User: The target is a KTSC domain-containing protein from Flavobacteriales: MTRIITDYLLEWNISSKSGKIILKFTSAGSEEIMEDLDYETFTALANVLGKGKAKYDSNDNSIYNVAP

The starting binder is a nanobody: QVQLQESGGGSVQAGGSLRLSCVASGSNFIFDSMDWYRQAPGKQRELVAGILSDGLADYGDFVKGRFTISRDNAKNTVYLQMDSLKPEDTAVYYCAAERKRRTLVYDTYWGHGTQVTVSS

A model of the two together, with the target as the first chain:
């Protein structure tokens, strides 16, 4: 299932050196939470999310940009 | 006070079509998203479709291709065109809308629902 990411939160914990990302979708109360992300994964995902609108595909666990 | 009112529900034979509408009143802003949900007796409420203010739309996997969501921001209205209806589409259909207040904090508004019944 693919879902449009309508909002997100990026959080880096300085002490544990790990990232957390919360994704929100179109459906009310719909969220995906990714915790304990290492630096490489966190920064790669933050970069994709920061470039524009994105979708999450739960079938292949991927995040990709959507053309405007 | 924001209120959502659905209309266009009713009874139809399998293979038929219905067009649902949902009008928002009491708001002076454009919602960030407007959505359709459905709930059949004994089942959990499930997303049918959602649409952002710029027209970008999402669909539940099993309804994609038969249903089309659209919105008219000037009228604060969202539509659901339902074609090729099946008996399993029988449910109460709900309109929902969201307004972003801040990151991950939203006001959510729900309509009262409209019954859709599809007979074989």
């Amino acid at each position: 299932m693919t879902r449009i990411i309508t909002d997100y939160l990026l959080e880096w914990n300085i002490s544990s050196k790990s990232g957390k990302i919360i994704l929100k979708f179109t459906s009310a109360g719909s969220e995906e939470i990714m915790e304990d992300l290492d630096y490489e994964t966190f920064t790669a995902l933050a970069n994709v999310l920061g470039k524009g609108k994105a979708k999450y595909d739960s079938n292949d666990n991927s995040i990709y940009n959507v053309a405007p | 006070q924001v209120q959502l009112q659905e209309s266009g529900g009713g009874s139809v034979q399998a293979g038929g079509s219905l067009r649902l509408s949902c009008v928002a009143s009491g708001s002076n802003f454009i919602f960030d998203s407007m959505d359709w949900y459905r709930q059949a007796p004994g089942k959990q409420r499930e997303l049918v479709a959602g649409i952002l203010s710029d027209g970008l739309a999402d669909y539940g996997d099993f309804v994609k291709g038969r249903f089309t969501i659209s919105r008219d921001n000037a009228k604060n209205t969202v539509y659901l065109q339902m074609d090729s209806l099946k008996p399993e589409d029988t449910a109460v259909y709900y309109c929902a809308a969201e307004r972003k207040r801040r990151t991950l904090v939203y006001d959510t508004y729900w309509g009262h629902g409209t019954q859709v019944t599809v007979s074989s």

Where do they meet?

Advisor: Numbering each chain sequentially, without an antibody scheme, the site covers the target's strand residues Thr2 to Ile4, Thr6 to Leu9, Ile22, Lys24 and Lys55, and its loop residues Met1, Thr26 to Ala28, Lys53 and Val66 to Pro68. The binder approaches mainly with CDR2, CDR3 and some framework. All structures and binding effects here come from computation, not laboratory measurement.

User: In the binder's CDR2, Asp58 packs on the target's Arg3 and Ile4, salt-bridges Arg3 and hydrogen-bonds to Ile4's backbone. In CDR3, Thr103 rests on the target's Leu9. Does D58V+T103Y improve recognition?

Advisor: No, predicted recognition worsens, and no reliable pose emerges. Valine cannot make aspartate's polar contacts, which may matter, though the tyrosine could also be responsible.

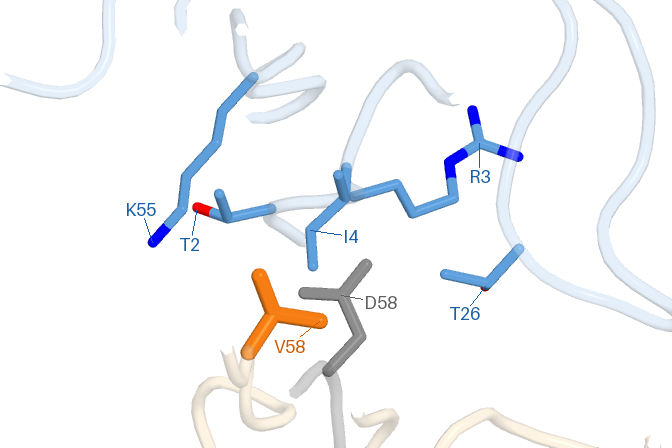
D58V near the target's Arg3 and Ile4, with the old side chain gray, the new one orange and target residues blue. Only one of the repeated predictions is pictured each time, with dashes for its possible hydrogen bonds; the discussion ignores those that don't recur across predictions.

User: The binder's Glu98, in CDR3, salt-bridges the target's Lys24 and touches Ala28. Tell me whether E98D affects binding.

Advisor: It doesn't appear to in the predictions. Aspartate keeps the salt bridge and trades Ala28 for packing and a backbone hydrogen bond at Ser27, so either acid seems adequate. The starting sequence remains the working design.

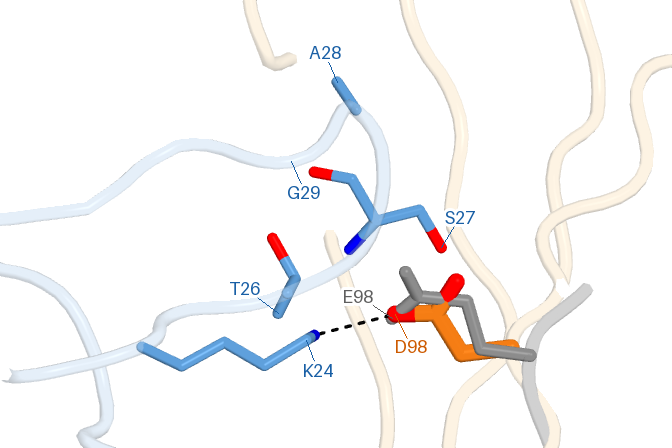
E98D beside the target's Lys24, Ser27 and Ala28.

User: The binder's Asp35, in CDR1, grazes the target's Thr26, and Asp54, in CDR2, pairs with Lys53. Would D35Y+D54Q be a gain or a loss?

Advisor: A predicted loss, with the binder's placement uncertain. Glutamine gives up the charge facing Lys53 and tyrosine may crowd Thr26, but their effects can't be separated.

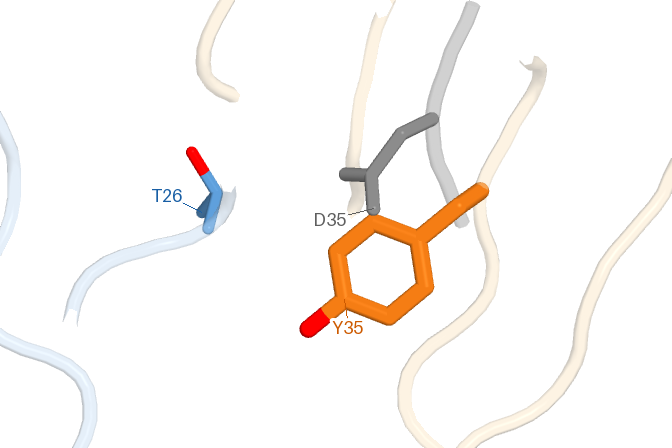
D35Y next to the target's Thr26.

User: The binder's Leu56, in CDR2, touches the target's Ile4. Leu104, in CDR3, packs against Asp7, Tyr8, Leu9 and Ile22, its backbone hydrogen-bonding to Asp7. Is binding impaired by L56V+L104H?

Advisor: Yes, modelled binding is impaired, and the complex is poorly defined. Histidine may be too polar for that largely hydrophobic patch, or valine too short to reach Ile4.

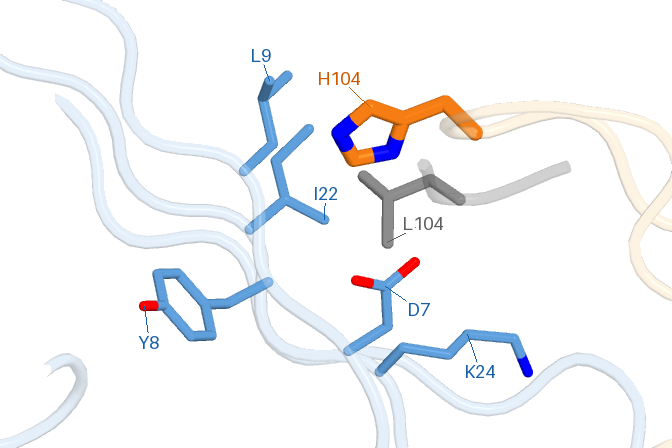
L104H among the target's Asp7, Tyr8, Leu9 and Ile22.

User: D54L+D58S replaces the binder's aspartates facing the target's Lys53 and Arg3. Is the result a worse binder than the working design?

Advisor: Yes, it is expected to bind far worse, and no trustworthy pose is found. Removing negative charge opposite these basic residues is a plausible cause.

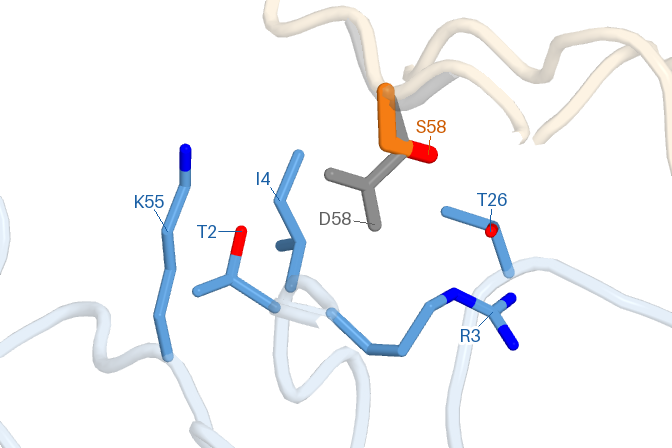
D58S near the target's Arg3 and Ile4, with the variant laid onto the earlier design's pose.

User: Near Leu104 on the target's Leu9 and Ile22, the binder's Tyr106 packs on Asp7 and Lys24 and hydrogen-bonds to Asp7. Does L104N+Y106Q confer better recognition?

Advisor: No, computed recognition falls sharply, leaving no dependable arrangement. Polar amides probably can't replace the nonpolar surface that leucine and the aromatic ring supply.

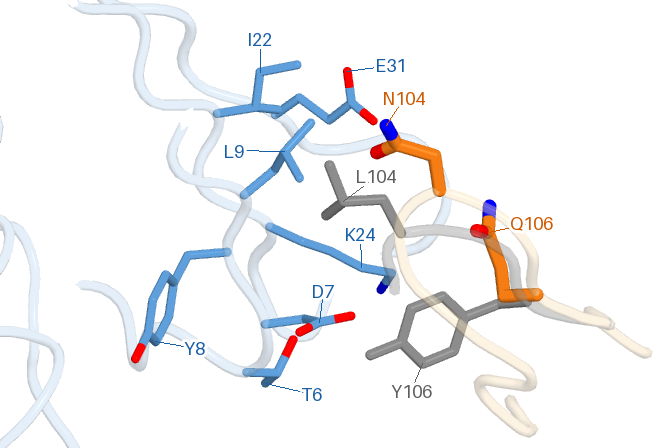
L104N+Y106Q by the target's Asp7, Leu9, Ile22 and Lys24, superimposed on the earlier design's pose.

User: The binder's Ala57, in CDR2, only brushes the target's Ile4. Tell me whether A57I makes a difference.

Advisor: It seems to: predicted binding improves. Isoleucine still only brushes Ile4, and the binder's Asp54 loses its salt bridge to Lys53, so the contacts don't explain the gain. A57I joins the working design.

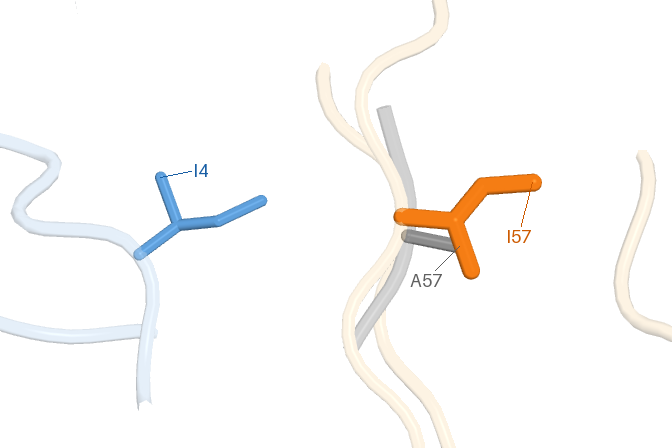
A57I beside the target's Ile4.

User: The binder's Glu98 pairs with the target's Lys24 and now touches Ser27, while Thr103 lies on Leu9. Would E98Y+T103R be a gain or a loss?

Advisor: A large computed loss, without a convincing pose. Tyrosine forfeits the salt bridge, and arginine brings charge to a hydrophobic neighbor; either could be costly.

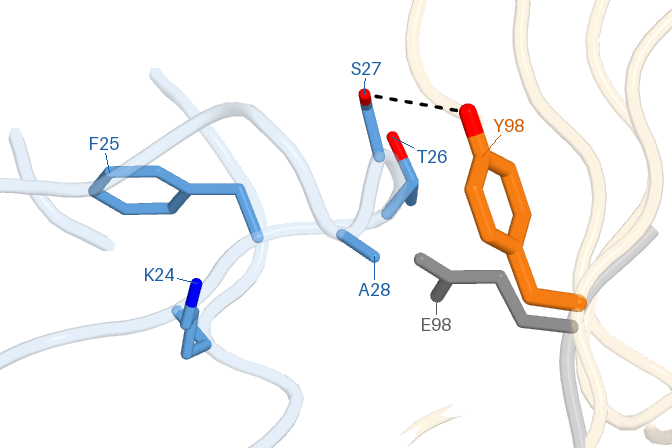
E98Y facing the target's Lys24 and Ser27.

User: The binder's Ser33, in CDR1, skims the target's Ser27. Asp58 now packs on Arg3 and Ile4 and bonds to Ile4's backbone. Is binding impaired by S33R+D58T?

Advisor: Yes, severely, according to the prediction. Arg33 reaches Thr26 and hydrogen-bonds to Phe25's backbone, and the Lys53 salt bridge returns. But Thr58 scarcely meets Ile4, and contacts with the target's Met1 and Ala28 are lost. Losing aspartate's backbone bond may outweigh the additions, though arginine could itself do harm.

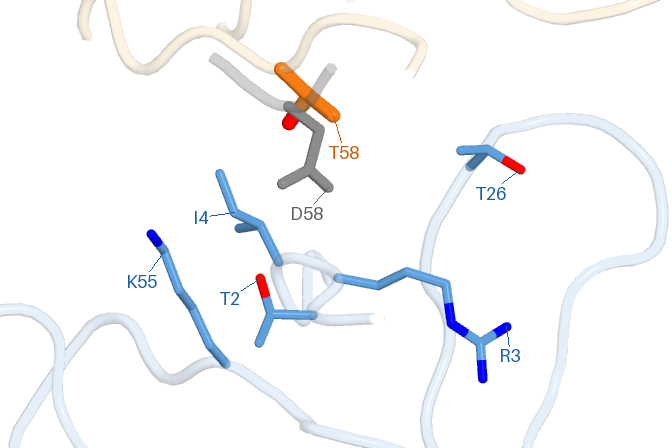
D58T near the target's Arg3, Ile4 and Thr26.

User: The binder's Leu52, in CDR2, sits on the target's Thr6, and Lys100, in CDR3, salt-bridges Asp7. Is it a worse binder after L52H+K100R?

Advisor: Yes, it is predicted to bind worse. Histidine keeps Thr6, and arginine both pairs with and packs on Asp7. Other contacts shift in both directions, with the binder's Leu104 leaving Tyr8, and offer no clear explanation.

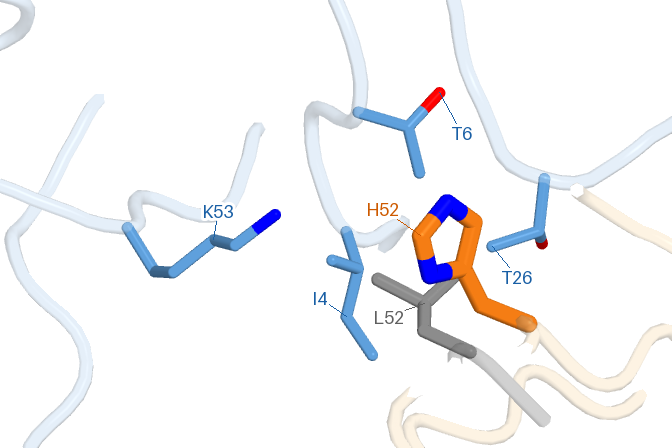
L52H among the target's Ile4, Thr6 and Lys53.

User: In the working design, Asp35 hydrogen-bonds to the target's Ser27, including its backbone, and Leu56 touches Lys53. Does D35E+L56Y improve recognition?

Advisor: Yes, modelled recognition improves. Tyr56 spreads over Ile4, Lys53, Val66, Ala67 and Pro68 and hydrogen-bonds to Ala67's backbone, while the binder's Asp54 regains its salt bridge. Glu35 only grazes Thr26 and Ser27. The ring's reach into the target's C-terminal residues is the likelier reason, although neither replacement is tested alone. Both carry forward.

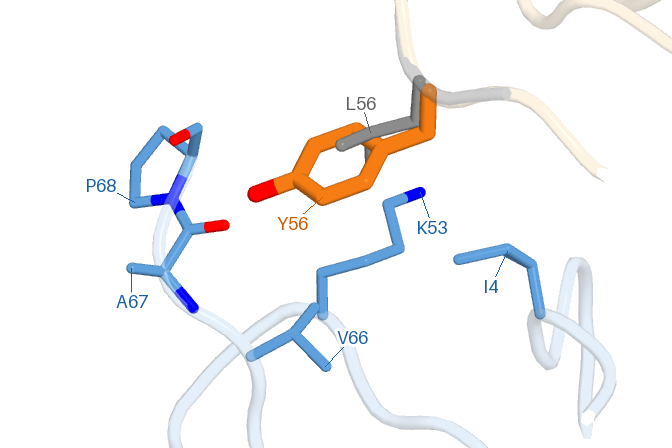
L56Y with the target's Ile4, Lys53, Val66, Ala67 and Pro68.

User: The binder's Leu104 still covers the target's Asp7 to Leu9 and Ile22, and Tyr106 holds Asp7 and Lys24. Tell me whether L104E+Y106L affects binding.

Advisor: It seems to: predicted binding weakens greatly, and the pose becomes unreliable. Glutamate puts charge on a hydrophobic patch beside the acidic Asp7, while leucine lacks tyrosine's ring and hydroxyl. Both may contribute.

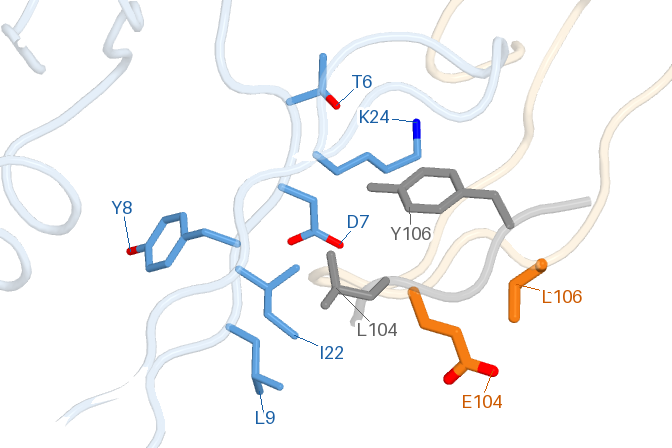
L104E+Y106L near the target's Asp7, Leu9, Ile22 and Lys24, overlaid on the earlier design's pose.

User: With the binder's Leu104 on that same patch, would L104V alone be a gain or a loss?

Advisor: A loss, as modelled. Valine keeps the same partners and backbone bond, but the binder's Asp58 and Asp61 lose their packing on Arg3 and Met1, respectively. The shorter side chain may fill the patch less well and shift the binder, suggesting that shape matters alongside hydrophobicity.

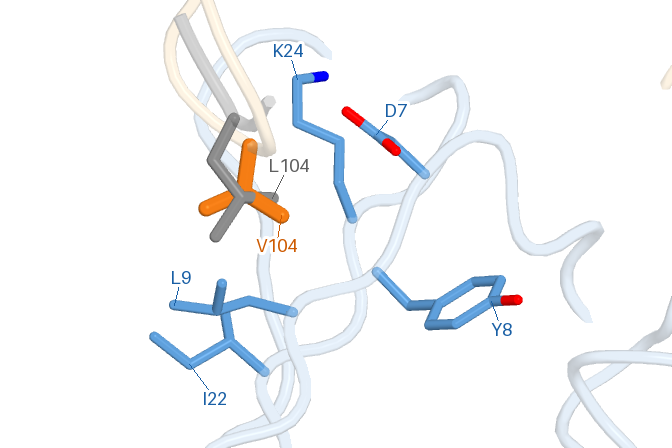
L104V against the target's Asp7, Tyr8, Leu9 and Ile22.

User: The binder's Tyr106 lies against the target's Asp7 and Lys24, hydrogen-bonding to Asp7. Is binding impaired by Y106N alone?

Advisor: Yes, expected binding is heavily impaired. Asparagine touches Lys24 but loses Asp7 entirely. It can donate hydrogen bonds, but is probably too short to span these residues as the ring does.

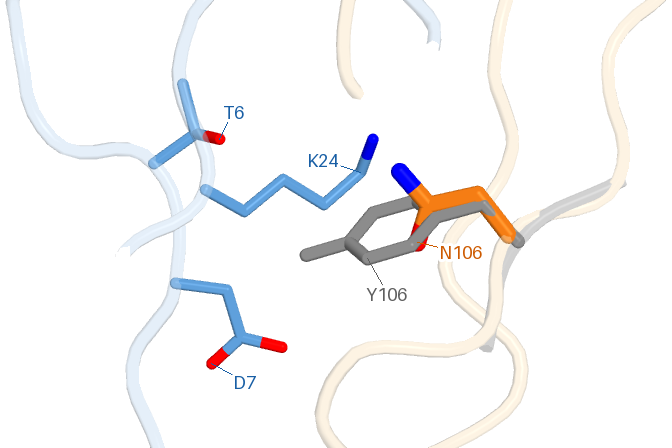
Y106N near the target's Thr6, Asp7 and Lys24.

User: L52P+L104Y replaces the binder's leucines on the target's Thr6 and on the patch around Leu9 and Ile22. Is this worse than the working design?

Advisor: Yes, it is predicted to bind much worse. Tyr104 keeps leucine's contacts, adds Lys24 and hydrogen-bonds to Glu31, but Pro52 has no stable target contact and the binder's Thr103 leaves Leu9. Proline may distort CDR2, or the ring may displace CDR3. More contacts at one position don't guarantee a better interface.

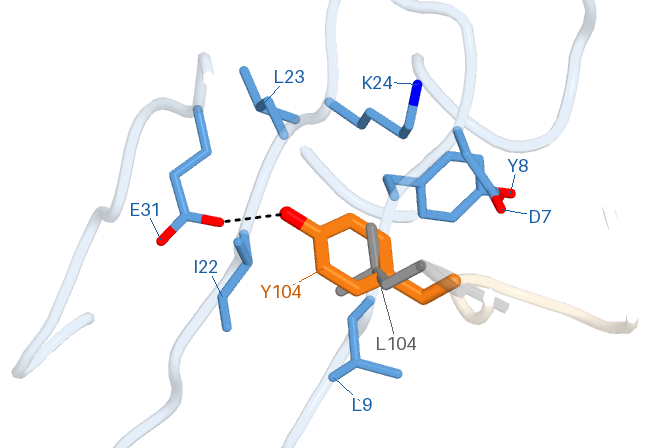
L104Y among the target's Asp7, Leu9, Ile22, Lys24 and Glu31.

User: The binder's Glu35 lightly touches the target's Thr26 and Ser27, and Tyr106 bonds to Asp7 while packing on it and Lys24. Does E35P+Y106F confer improved recognition?

Advisor: No, computed recognition is far worse. Phenylalanine preserves the packing but loses the hydrogen bond, and Pro35 merely grazes Thr26. That hints at a need for a donor at 106, but proline could also disrupt the binder's backbone.

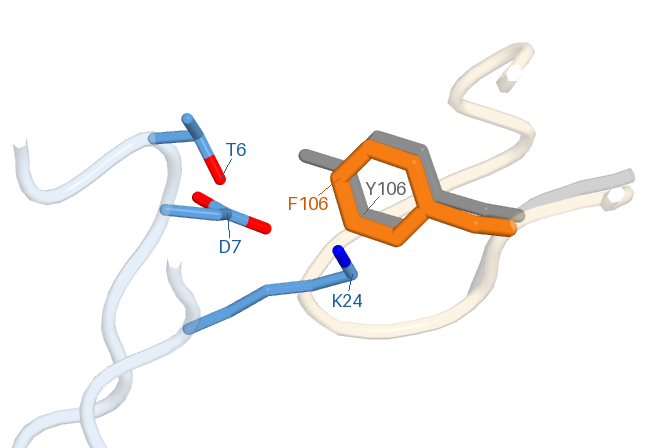
Y106F beside the target's Thr6, Asp7 and Lys24.

User: The binder's Asp58 still packs on the target's Arg3 and Ile4 and bonds to Ile4's backbone. Tell me whether D58Y alone affects binding.

Advisor: It seems to: modelled binding drops steeply, with no credible pose. This replacement isolates position 58. Together with the valine, serine and threonine variants, it suggests that a compact carboxylate suits this exposed backbone near a positive charge.

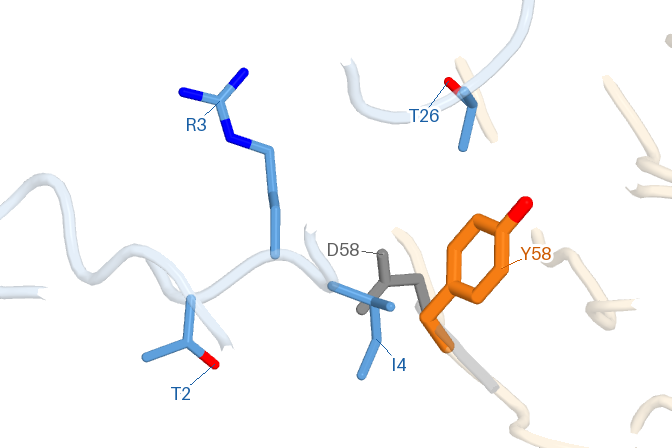
D58Y near the target's Arg3, Ile4 and Thr26, placed on the earlier design's pose.

User: The binder's Thr103 touches the target's Leu9, and Tyr106 engages Asp7 and Lys24. Would T103Q+Y106W be a gain or a loss?

Advisor: A predicted gain. Gln103 keeps Leu9 and adds a hydrogen bond to Tyr8's backbone. Trp106 retains the packing and the Asp7 hydrogen bond while extending to Thr6, and the binder's Lys100 now packs on Asp7 too. Like tyrosine, tryptophan combines a ring with a donor, which probably suits this spot. The credit can't be divided, and both replacements enter the working design.

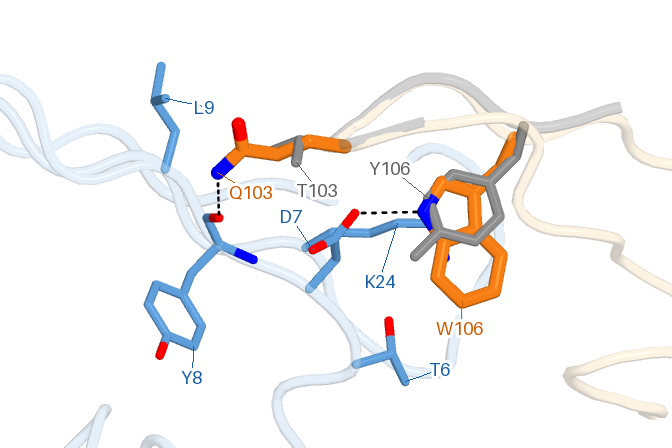
T103Q+Y106W along the target's Thr6 to Leu9 and Lys24.

User: Which design is best overall?

Advisor: The one carrying D35E+L56Y+A57I+T103Q+Y106W: QVQLQESGGGSVQAGGSLRLSCVASGSNFIFDSMEWYRQAPGKQRELVAGILSDGYIDYGDFVKGRFTISRDNAKNTVYLQMDSLKPEDTAVYYCAAERKRRQLVWDTYWGHGTQVTVSS

It is predicted to bind far better than the starting nanobody, though confidence in its interface is only moderate.

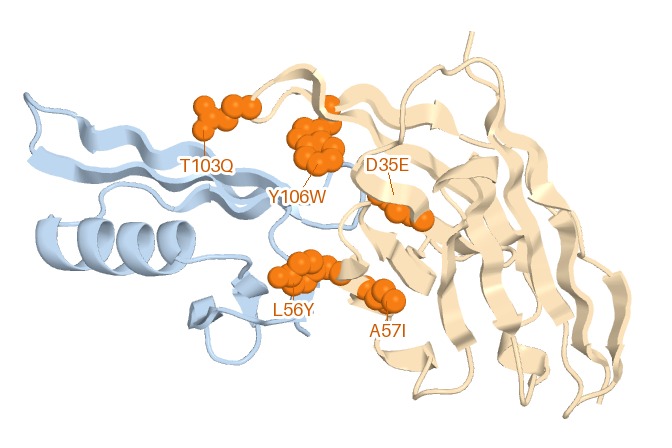
The whole final complex, with the target pale blue, the binder pale orange and side chains that differ from the start as orange spheres.

User: What does this target want from a binder?

Advisor: The predictions favor a CDR3 fitted along the target's Thr6 to Leu9. That means leucine at binder position 104, reaching Ile22, and an aromatic hydrogen-bond donor at 106, between Asp7 and Lys24. Glutamine at 103 accompanies tryptophan there in the best design.

In CDR2, they favor aspartate at 58 against Ile4's backbone, tyrosine at 56 reaching Val66 to Pro68, and isoleucine at 57, for unclear reasons. The best design also keeps Leu52 on Thr6 and complementary charges: Asp54 for the target's Lys53, an acid at 98 for Lys24, and Lys100 for Asp7.

The predictions argue against replacing Asp58, shortening Leu104, or putting a small polar residue at 106. On weaker evidence from paired replacements, they also disfavor polar or bulky residues at 104, removing the ring or donor at 106, neutralizing the acids at 54 and 98, and proline at 35 or 52.